User: The target is human T cell receptor beta variable 6-1: GVTQTPKFQVLKTGQSMTLQCAQDMNHNSMYWYRQDPGMGLRLIYYSASEGTTDKGEVPNGYNVSRLNKREFSLRLESAAPSQTSVYFCASSE

The starting nanobody is: QLQLVESGGGLVQAGGSMRLSCAASRNIIRMSMGWHRQAPGKQRELVAKIVGFFPFSADSVKGRFTISRDNTKNTVYLQMNSLKVEDTAVYYCAAREFGDGERYWGQGTQVTVSS

Predicted complex (target, then binder):
């Protein structure tokens, strides 16, 4: 399945944080989304295959790393109030 | 500029099915594509969205509506099954280009579900 950590985090404006994601399904593609009321899911960044990443719909204020085939991390270098959200990691073939 | 043209709307009986199409004027591979609807007197709401190969549906239509895309035809579809009278609305195709791009809307297509 897909596992992400942490489940919950409170940050002050300007603090940094990394969200971790791992999948054991040997999937090539991995994705980070945010979900907000009235806006649906919005893609932040994705990784089509190991060794590559690309911007999604709303990449500003985030960075990502495809650490290996299993792991795709999302980094907030300087948290802003607009980044308060529910974040989802997903993977696909 | 991106142009989006919806088609496939019309009148359908409750319990029926209908497929909407959205033709884009250029390549859609690096776009978020979606369907929104607006019923009379209500705000426009997201119905379904596809980003990459990952589809999402709003809770109100989950299990009944499926979004899909054909990148070779620059077309996005909404398959609507088990239609209800409350699904009556103007359905709009929407797109947003990756990299914090601007959102584009189609003209809308009317779907009317009769009891």
């Amino acid at each position: 399945g897909v596992t992400q950590t942490p489940k919950f985090q409170v940050l002050k404006t300007g603090q940094s944080m990394t969200l971790q994601c791992a999948q054991d399904m040997n999937h090539n593609s991995m994705y980070w989304y945010r979900q907000d009321p009235g806006m649906g899911l919005r893609l932040i960044y994705y990784s089509a295959s190991e060794g590559t990443t690309d911007k999604g719909e709303v990449p500003n204020g985030y960075n990502v790393s495809r650490l290996n085939k299993r792991e795709f991390s999302l980094r907030l270098e300087s948290a802003a109030p607009s980044q308060t959200s529910v974040y989802f990691c997903a993977s696909s073939e | 500029q991106l142009q989006l043209v919806e088609s496939g709307g019309g009148l359908v009986q409750a319990g029926g099915s209908m497929r909407l199409s959205c033709a884009a004027s250029r390549n859609i591979i690096r776009m978020s594509m979606g369907w929104h609807r607006q019923a009379p007197g209500k705000q426009r709401e997201l119905v379904a969205k596809i980003v990459g190969f990952f589809p999402f549906s709003a809770d109100s239509v989950k299990g009944r509506f499926t979004i899909s895309r054909d990148n070779t035809k620059n077309t996005v579809y909404l398959q609507m099954n088990s239609l209800k009278v409350e699904d009556t609305a103007v359905y709009y195709c929407a797109a947003r280009e990756f990299g914090d791009g601007e959102r584009y809307w189609g003209q809308g297509t009317q779907v009317t579900v009769s009891s």

Where do they meet?

Advisor: Mostly along the target's strands. With each chain numbered sequentially, not by antibody convention, binder CDR2 lies over target Tyr33, Leu43 and Ala90, and CDR3 over target Tyr46, Gly56 and Glu57. Binder Arg30 and Lys49 form salt bridges with target Asp54 and Glu57, respectively. All structures and binding effects here are computed predictions, not laboratory measurements.

User: Taking the best design so far as the template, what does D100W do?

Advisor: Asp100 in CDR3 only grazes target Gly56, Pro59 and Asn60. With tryptophan, predicted binding is greatly reduced. No reliable pose emerges, perhaps because the large ring cannot fit beside this target loop.

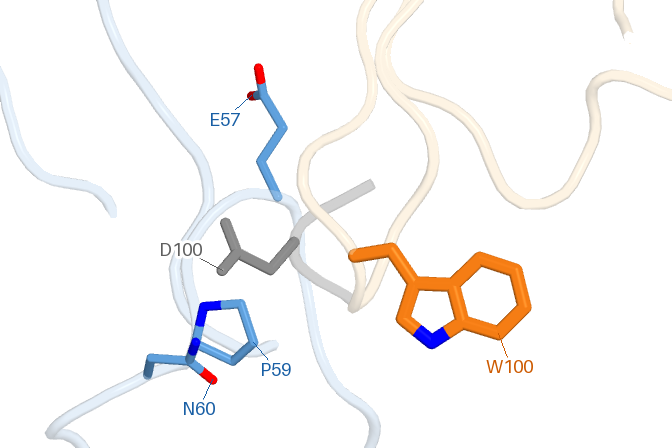
D100W overlaid on the template's pose, with the old side chain gray, the new one orange, and target Glu57, Pro59 and Asn60 blue. The close-ups each come from a single predicted structure, whose polar contacts are dashed; some don't hold up in repeat predictions, and the text doesn't count them.

User: What about F54M?

Advisor: Phe54 in CDR2 rests against target Tyr33 and Ala90. The mutation is predicted to be helpful and enters the template. Methionine keeps target Tyr33 and reaches Leu41, while binder Phe53 takes over target Ala90. A flexible chain may fit this hydrophobic patch better than a ring.

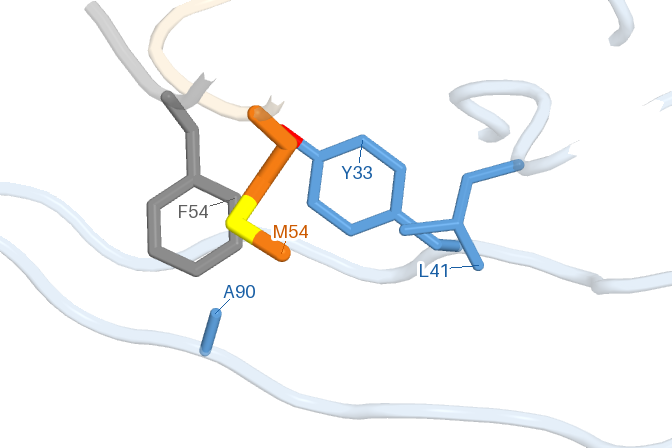
F54M with target Tyr33, Leu41 and Ala90.

User: And G52I?

Advisor: Gly52 in CDR2 just brushes target Tyr33. Predicted binding is essentially unchanged, so glycine stays. Isoleucine meets target Tyr31 and Leu43, but binder Phe53 loses target Ala90, which may cancel the gain.

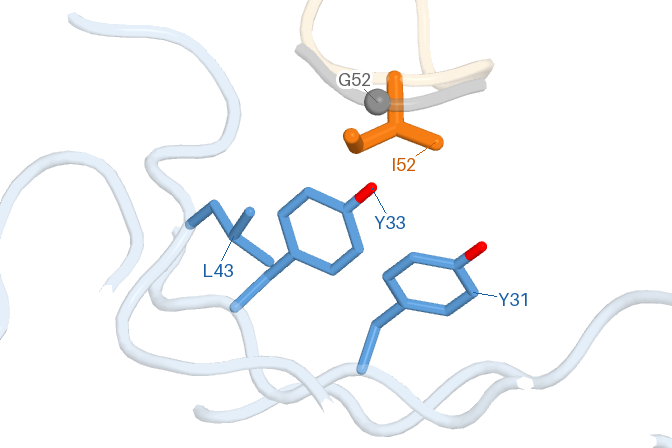
G52I with target Tyr31, Tyr33 and Leu43.

User: How does F98L fare?

Advisor: Phe98 in CDR3 lies across target Leu43, Tyr46, Gly56 and Glu57. Leucine reduces predicted binding. It keeps only the latter two contacts, and although binder Val51 gains target Glu57, the ring's hydrophobic reach is probably missed.

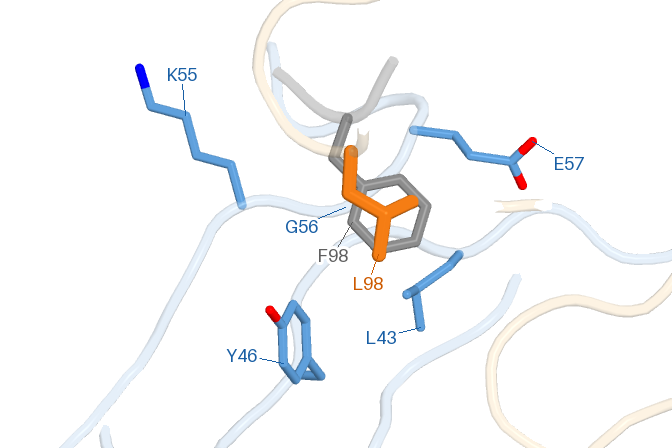
F98L with target Leu43, Tyr46, Gly56 and Glu57.

User: What about the same swap in CDR2, F53L?

Advisor: Phe53 contacts target Tyr31, Ala90, Ser91 and Ser92. This mutation is predicted to be harmful. Leucine gives up Ala90, and new hydrogen bonds from the binder backbone at 53 and 54 to target Tyr33 apparently do not compensate.

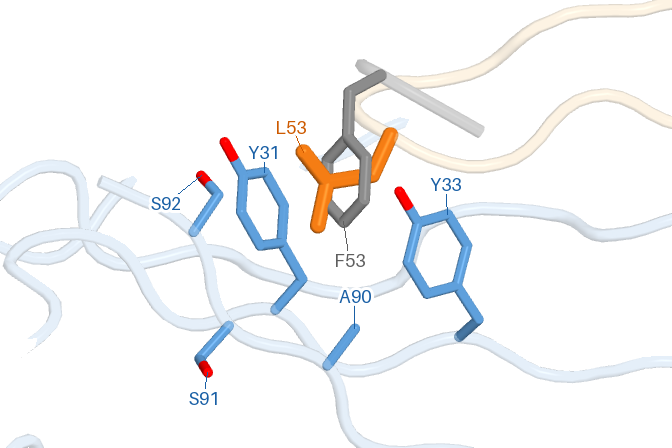
F53L with target Tyr31, Tyr33, Ala90 and Ser92.

User: Suppose a design combines R96T, F98L and G101D?

Advisor: In CDR3, Arg96 leans on target Glu57, Phe98 covers the patch around target Tyr46, and Gly101 has no lasting contact. Predicted binding is sharply reduced, with no dependable pose. F98L is unfavorable alone and may contribute, but the shares cannot be separated.

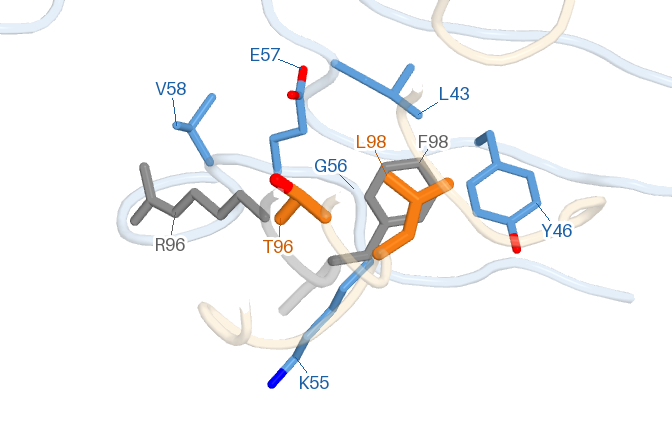
F98L and R96T with target Leu43, Tyr46 and Glu57.

User: What happens with G99F?

Advisor: Gly99 in CDR3 hydrogen-bonds to target Gly56, backbone to backbone. Phenylalanine is predicted to be very harmful. The nanobody cannot be placed confidently, suggesting that this close approach leaves no room for a bulky side chain.

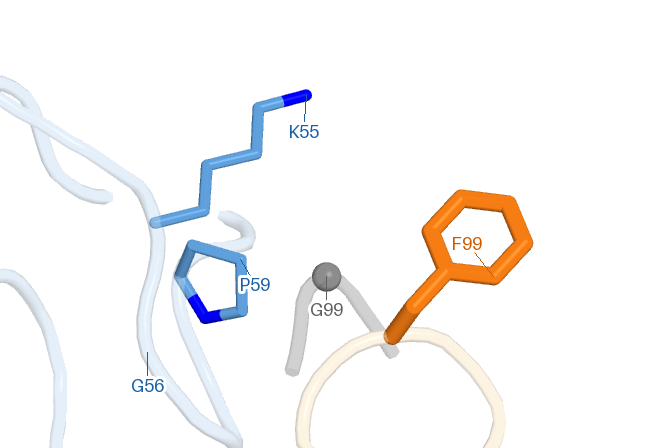
G99F with target Lys55, Gly56 and Pro59.

User: And P55I?

Advisor: Pro55 in CDR2 has no consistent target partner. Predicted binding is improved, and this design becomes the template. Isoleucine only skims target Leu41. Elsewhere, binder Asp100 settles against target Pro59 and Asn60, and binder Arg96 nears the like-charged target Arg42. Removing proline may let the loop adjust, but the contacts give no clear explanation.

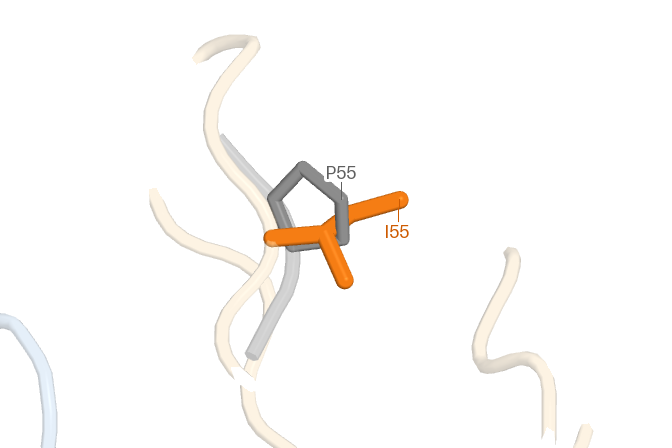
P55I, with no target residue near enough to draw.

User: What does G52E do?

Advisor: Gly52 still sits lightly against target Tyr33. Glutamate is predicted to be harmful. It touches target Tyr31, while binder Asp100 loses target Pro59. Since isoleucine is tolerated here, the likelier problem is charge beside a hydrophobic surface, rather than size.

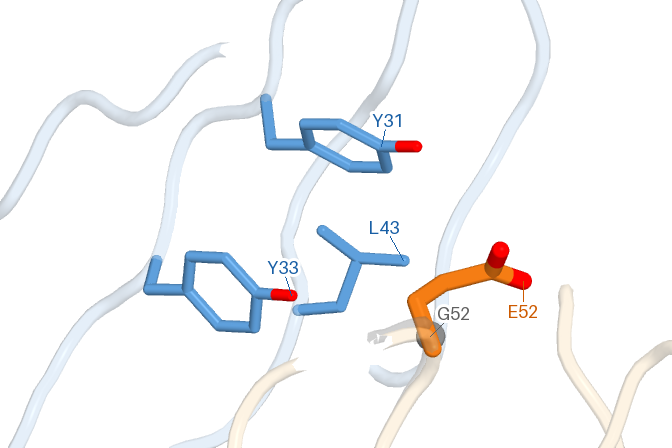
G52E with target Tyr31, Tyr33 and Leu43.

User: How about M54Y?

Advisor: Met54 nestles among target Tyr33, Leu41 and Phe88. Predicted binding is reduced. Tyrosine hydrogen-bonds to the Leu41 backbone but loses Phe88. Binder Arg30 also loses its hydrogen bond to target Tyr46, and binder Val51 its packing against target Tyr33. As with phenylalanine, a rigid ring seems to fit less well.

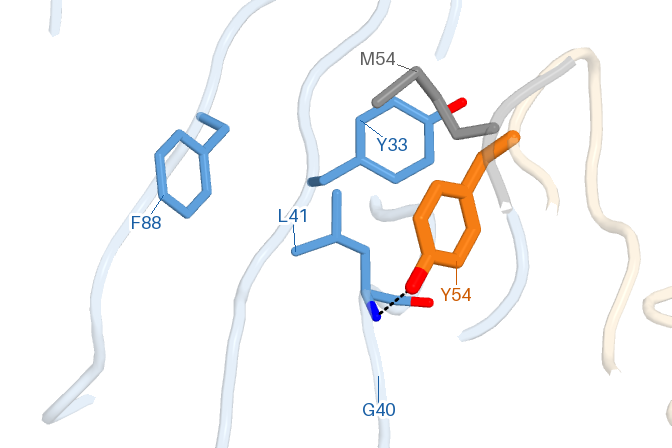
M54Y with target Tyr33, Leu41 and Phe88.

User: And G52L, R96K and F98Y together?

Advisor: Gly52 grazes target Tyr33, Arg96 touches target Glu57 near Arg42, and Phe98 spans target Leu43, Tyr46, Gly56 and Glu57. The combination reduces predicted binding. Leucine reaches target Tyr31 and Leu43, lysine hydrogen-bonds to the target's Glu57 backbone, and tyrosine keeps the ring's contacts. Binder Arg103 even gains a salt bridge to Glu57. These contacts do not explain the loss, and no single mutation can be blamed.

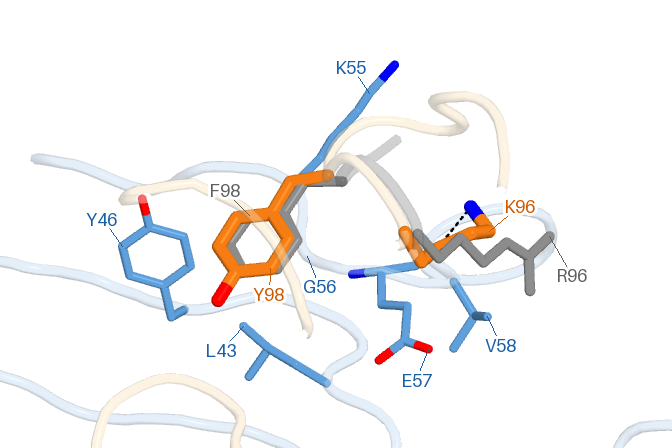
F98Y and R96K with target Leu43, Tyr46 and Glu57.

User: What about F53P?

Advisor: Phe53 now lies against target Tyr31, Ala90 and Ser92. Proline is predicted to be helpful and joins the template. It keeps Tyr31 and Ser92, while binder Met54 picks up Ala90. Binder Arg96 leaves target Arg42 and Glu57, and binder Asp100 leaves target Pro59. Proline may hold CDR2 in a shape that seats the methionine better.

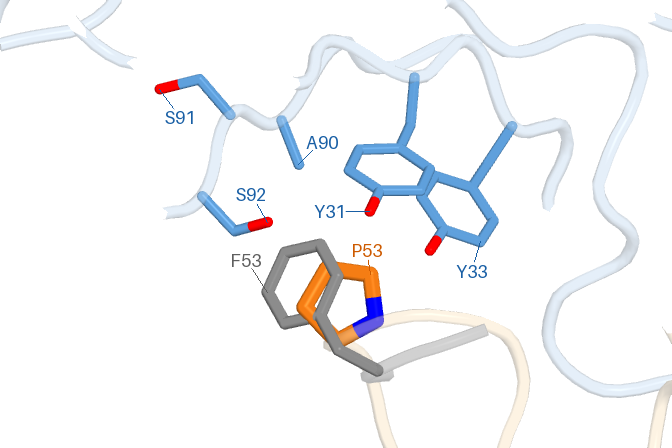
F53P with target Tyr31, Ala90 and Ser92.

User: How does P53M compare?

Advisor: Pro53 touches target Tyr31 and Ser92. With methionine, predicted binding is greatly reduced. The new residue keeps both contacts, takes target Ala90 from binder Met54 and forms a backbone hydrogen bond to target Tyr33. The extra contacts probably matter less than the loop shape proline supports.

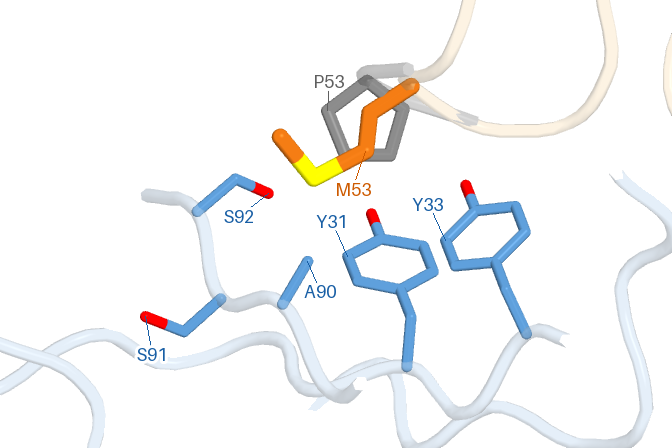
P53M with target Tyr31, Tyr33, Ala90 and Ser92.

User: What does the charge reversal R103E do?

Advisor: Arg103 in CDR3 makes no persistent target contact. The mutation is predicted to be harmless, though it is not carried forward. Glutamate finds no partner either, which probably explains the tolerance, while binder Arg96 regains target Glu57.

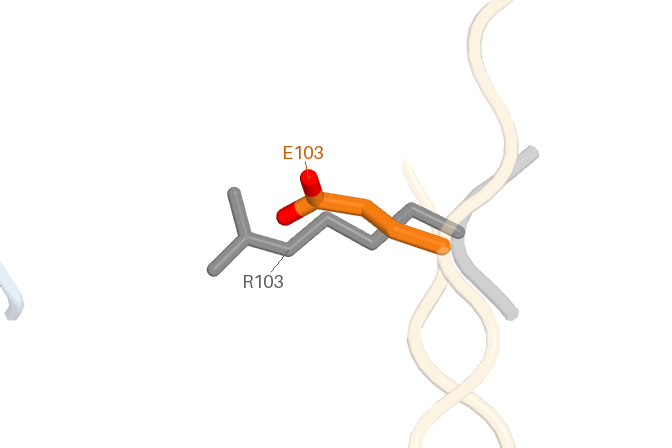
R103E, with no target residue near enough to draw.

User: And P53R?

Advisor: The template's Pro53 still rests on target Tyr31 and Ser92. Arginine is predicted to be very harmful. It hydrogen-bonds to Ser92 but loses Tyr31, and binder Met54 again loses target Ala90. A long, charged chain seems a poor substitute for the compact ring.

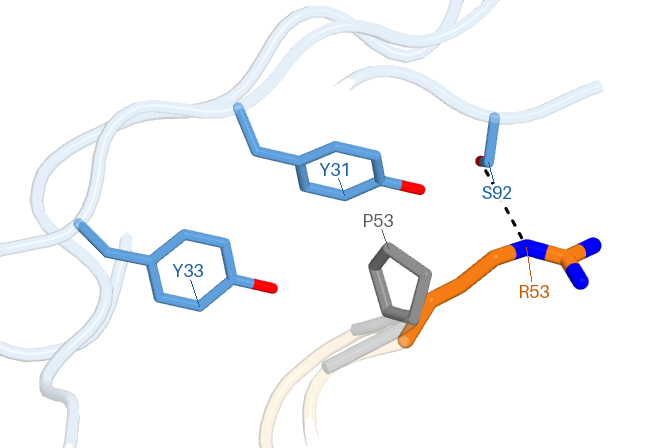
P53R with target Tyr31, Tyr33 and Ser92.

User: What about a design with F56S, R96T and D100G?

Advisor: Phe56 in CDR2 lies on target Gly40 and Leu41. In CDR3, Arg96 only brushes target Glu57 and Val58, and Asp100 has no stable contact. Predicted binding is improved, making this the template. Serine keeps Gly40 and hydrogen-bonds to the Leu41 backbone, threonine sits against Glu57, and glycine stays free of the target. The new bond or closer packing may help, but no mutation is tested alone.

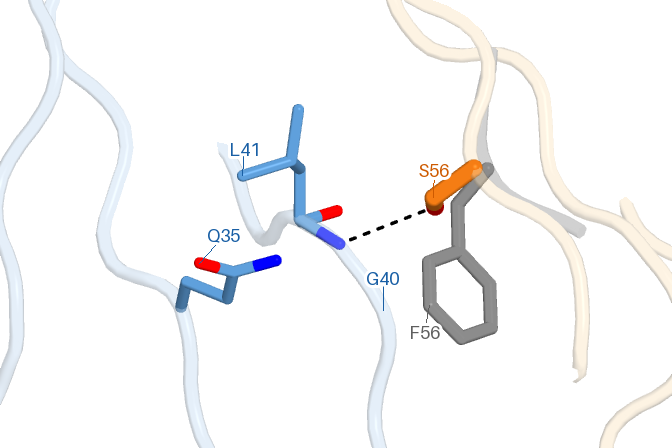
F56S with target Gln35, Gly40 and Leu41.

User: Which design is best overall?

Advisor: That one, carrying F53P, F54M, P55I, F56S, R96T and D100G. Its modelled interface is confident, and predicted binding is greatly improved over the start.

Its sequence is: QLQLVESGGGLVQAGGSMRLSCAASRNIIRMSMGWHRQAPGKQRELVAKIVGPMISSADSVKGRFTISRDNTKNTVYLQMNSLKVEDTAVYYCAATEFGGGERYWGQGTQVTVSS

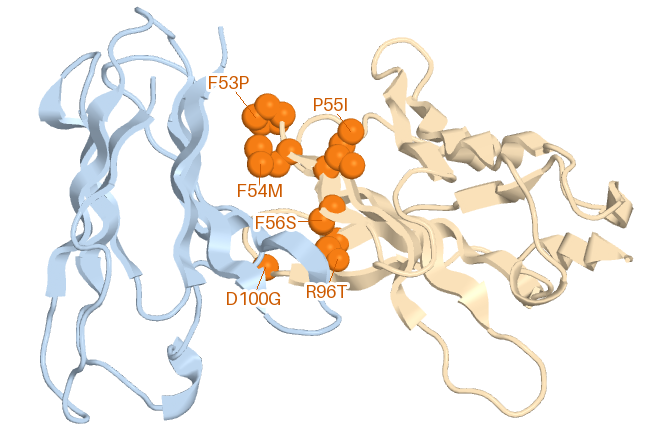
The final complex, with the target pale blue, the binder pale orange and side chains that differ from the start as orange spheres.

User: What does this target want from a binder?

Advisor: In CDR2, the predictions favor hydrophobic residues fitted to target Tyr31, Tyr33, Leu41, Leu43 and Ala90: the retained Val51, a compact, rigid Pro53 and a flexible Met54, followed by isoleucine rather than proline at 55. In CDR3, they favor aromatic Phe98 over target Leu43 and Tyr46, and Gly99 against the target's Gly56 backbone.

Polar contacts complete the modelled interface. Binder Arg30 and Lys49 pair with target Asp54 and Glu57, though neither is varied, and the small polar Ser56 and Thr96 are supported only as a set with Gly100.

The predictions argue against negative charge at binder position 52, leucine or long chains at 53, aromatic rings at 54, leucine at 98, and bulky rings at 99 or 100. They appear to reward loop fit more than added contacts.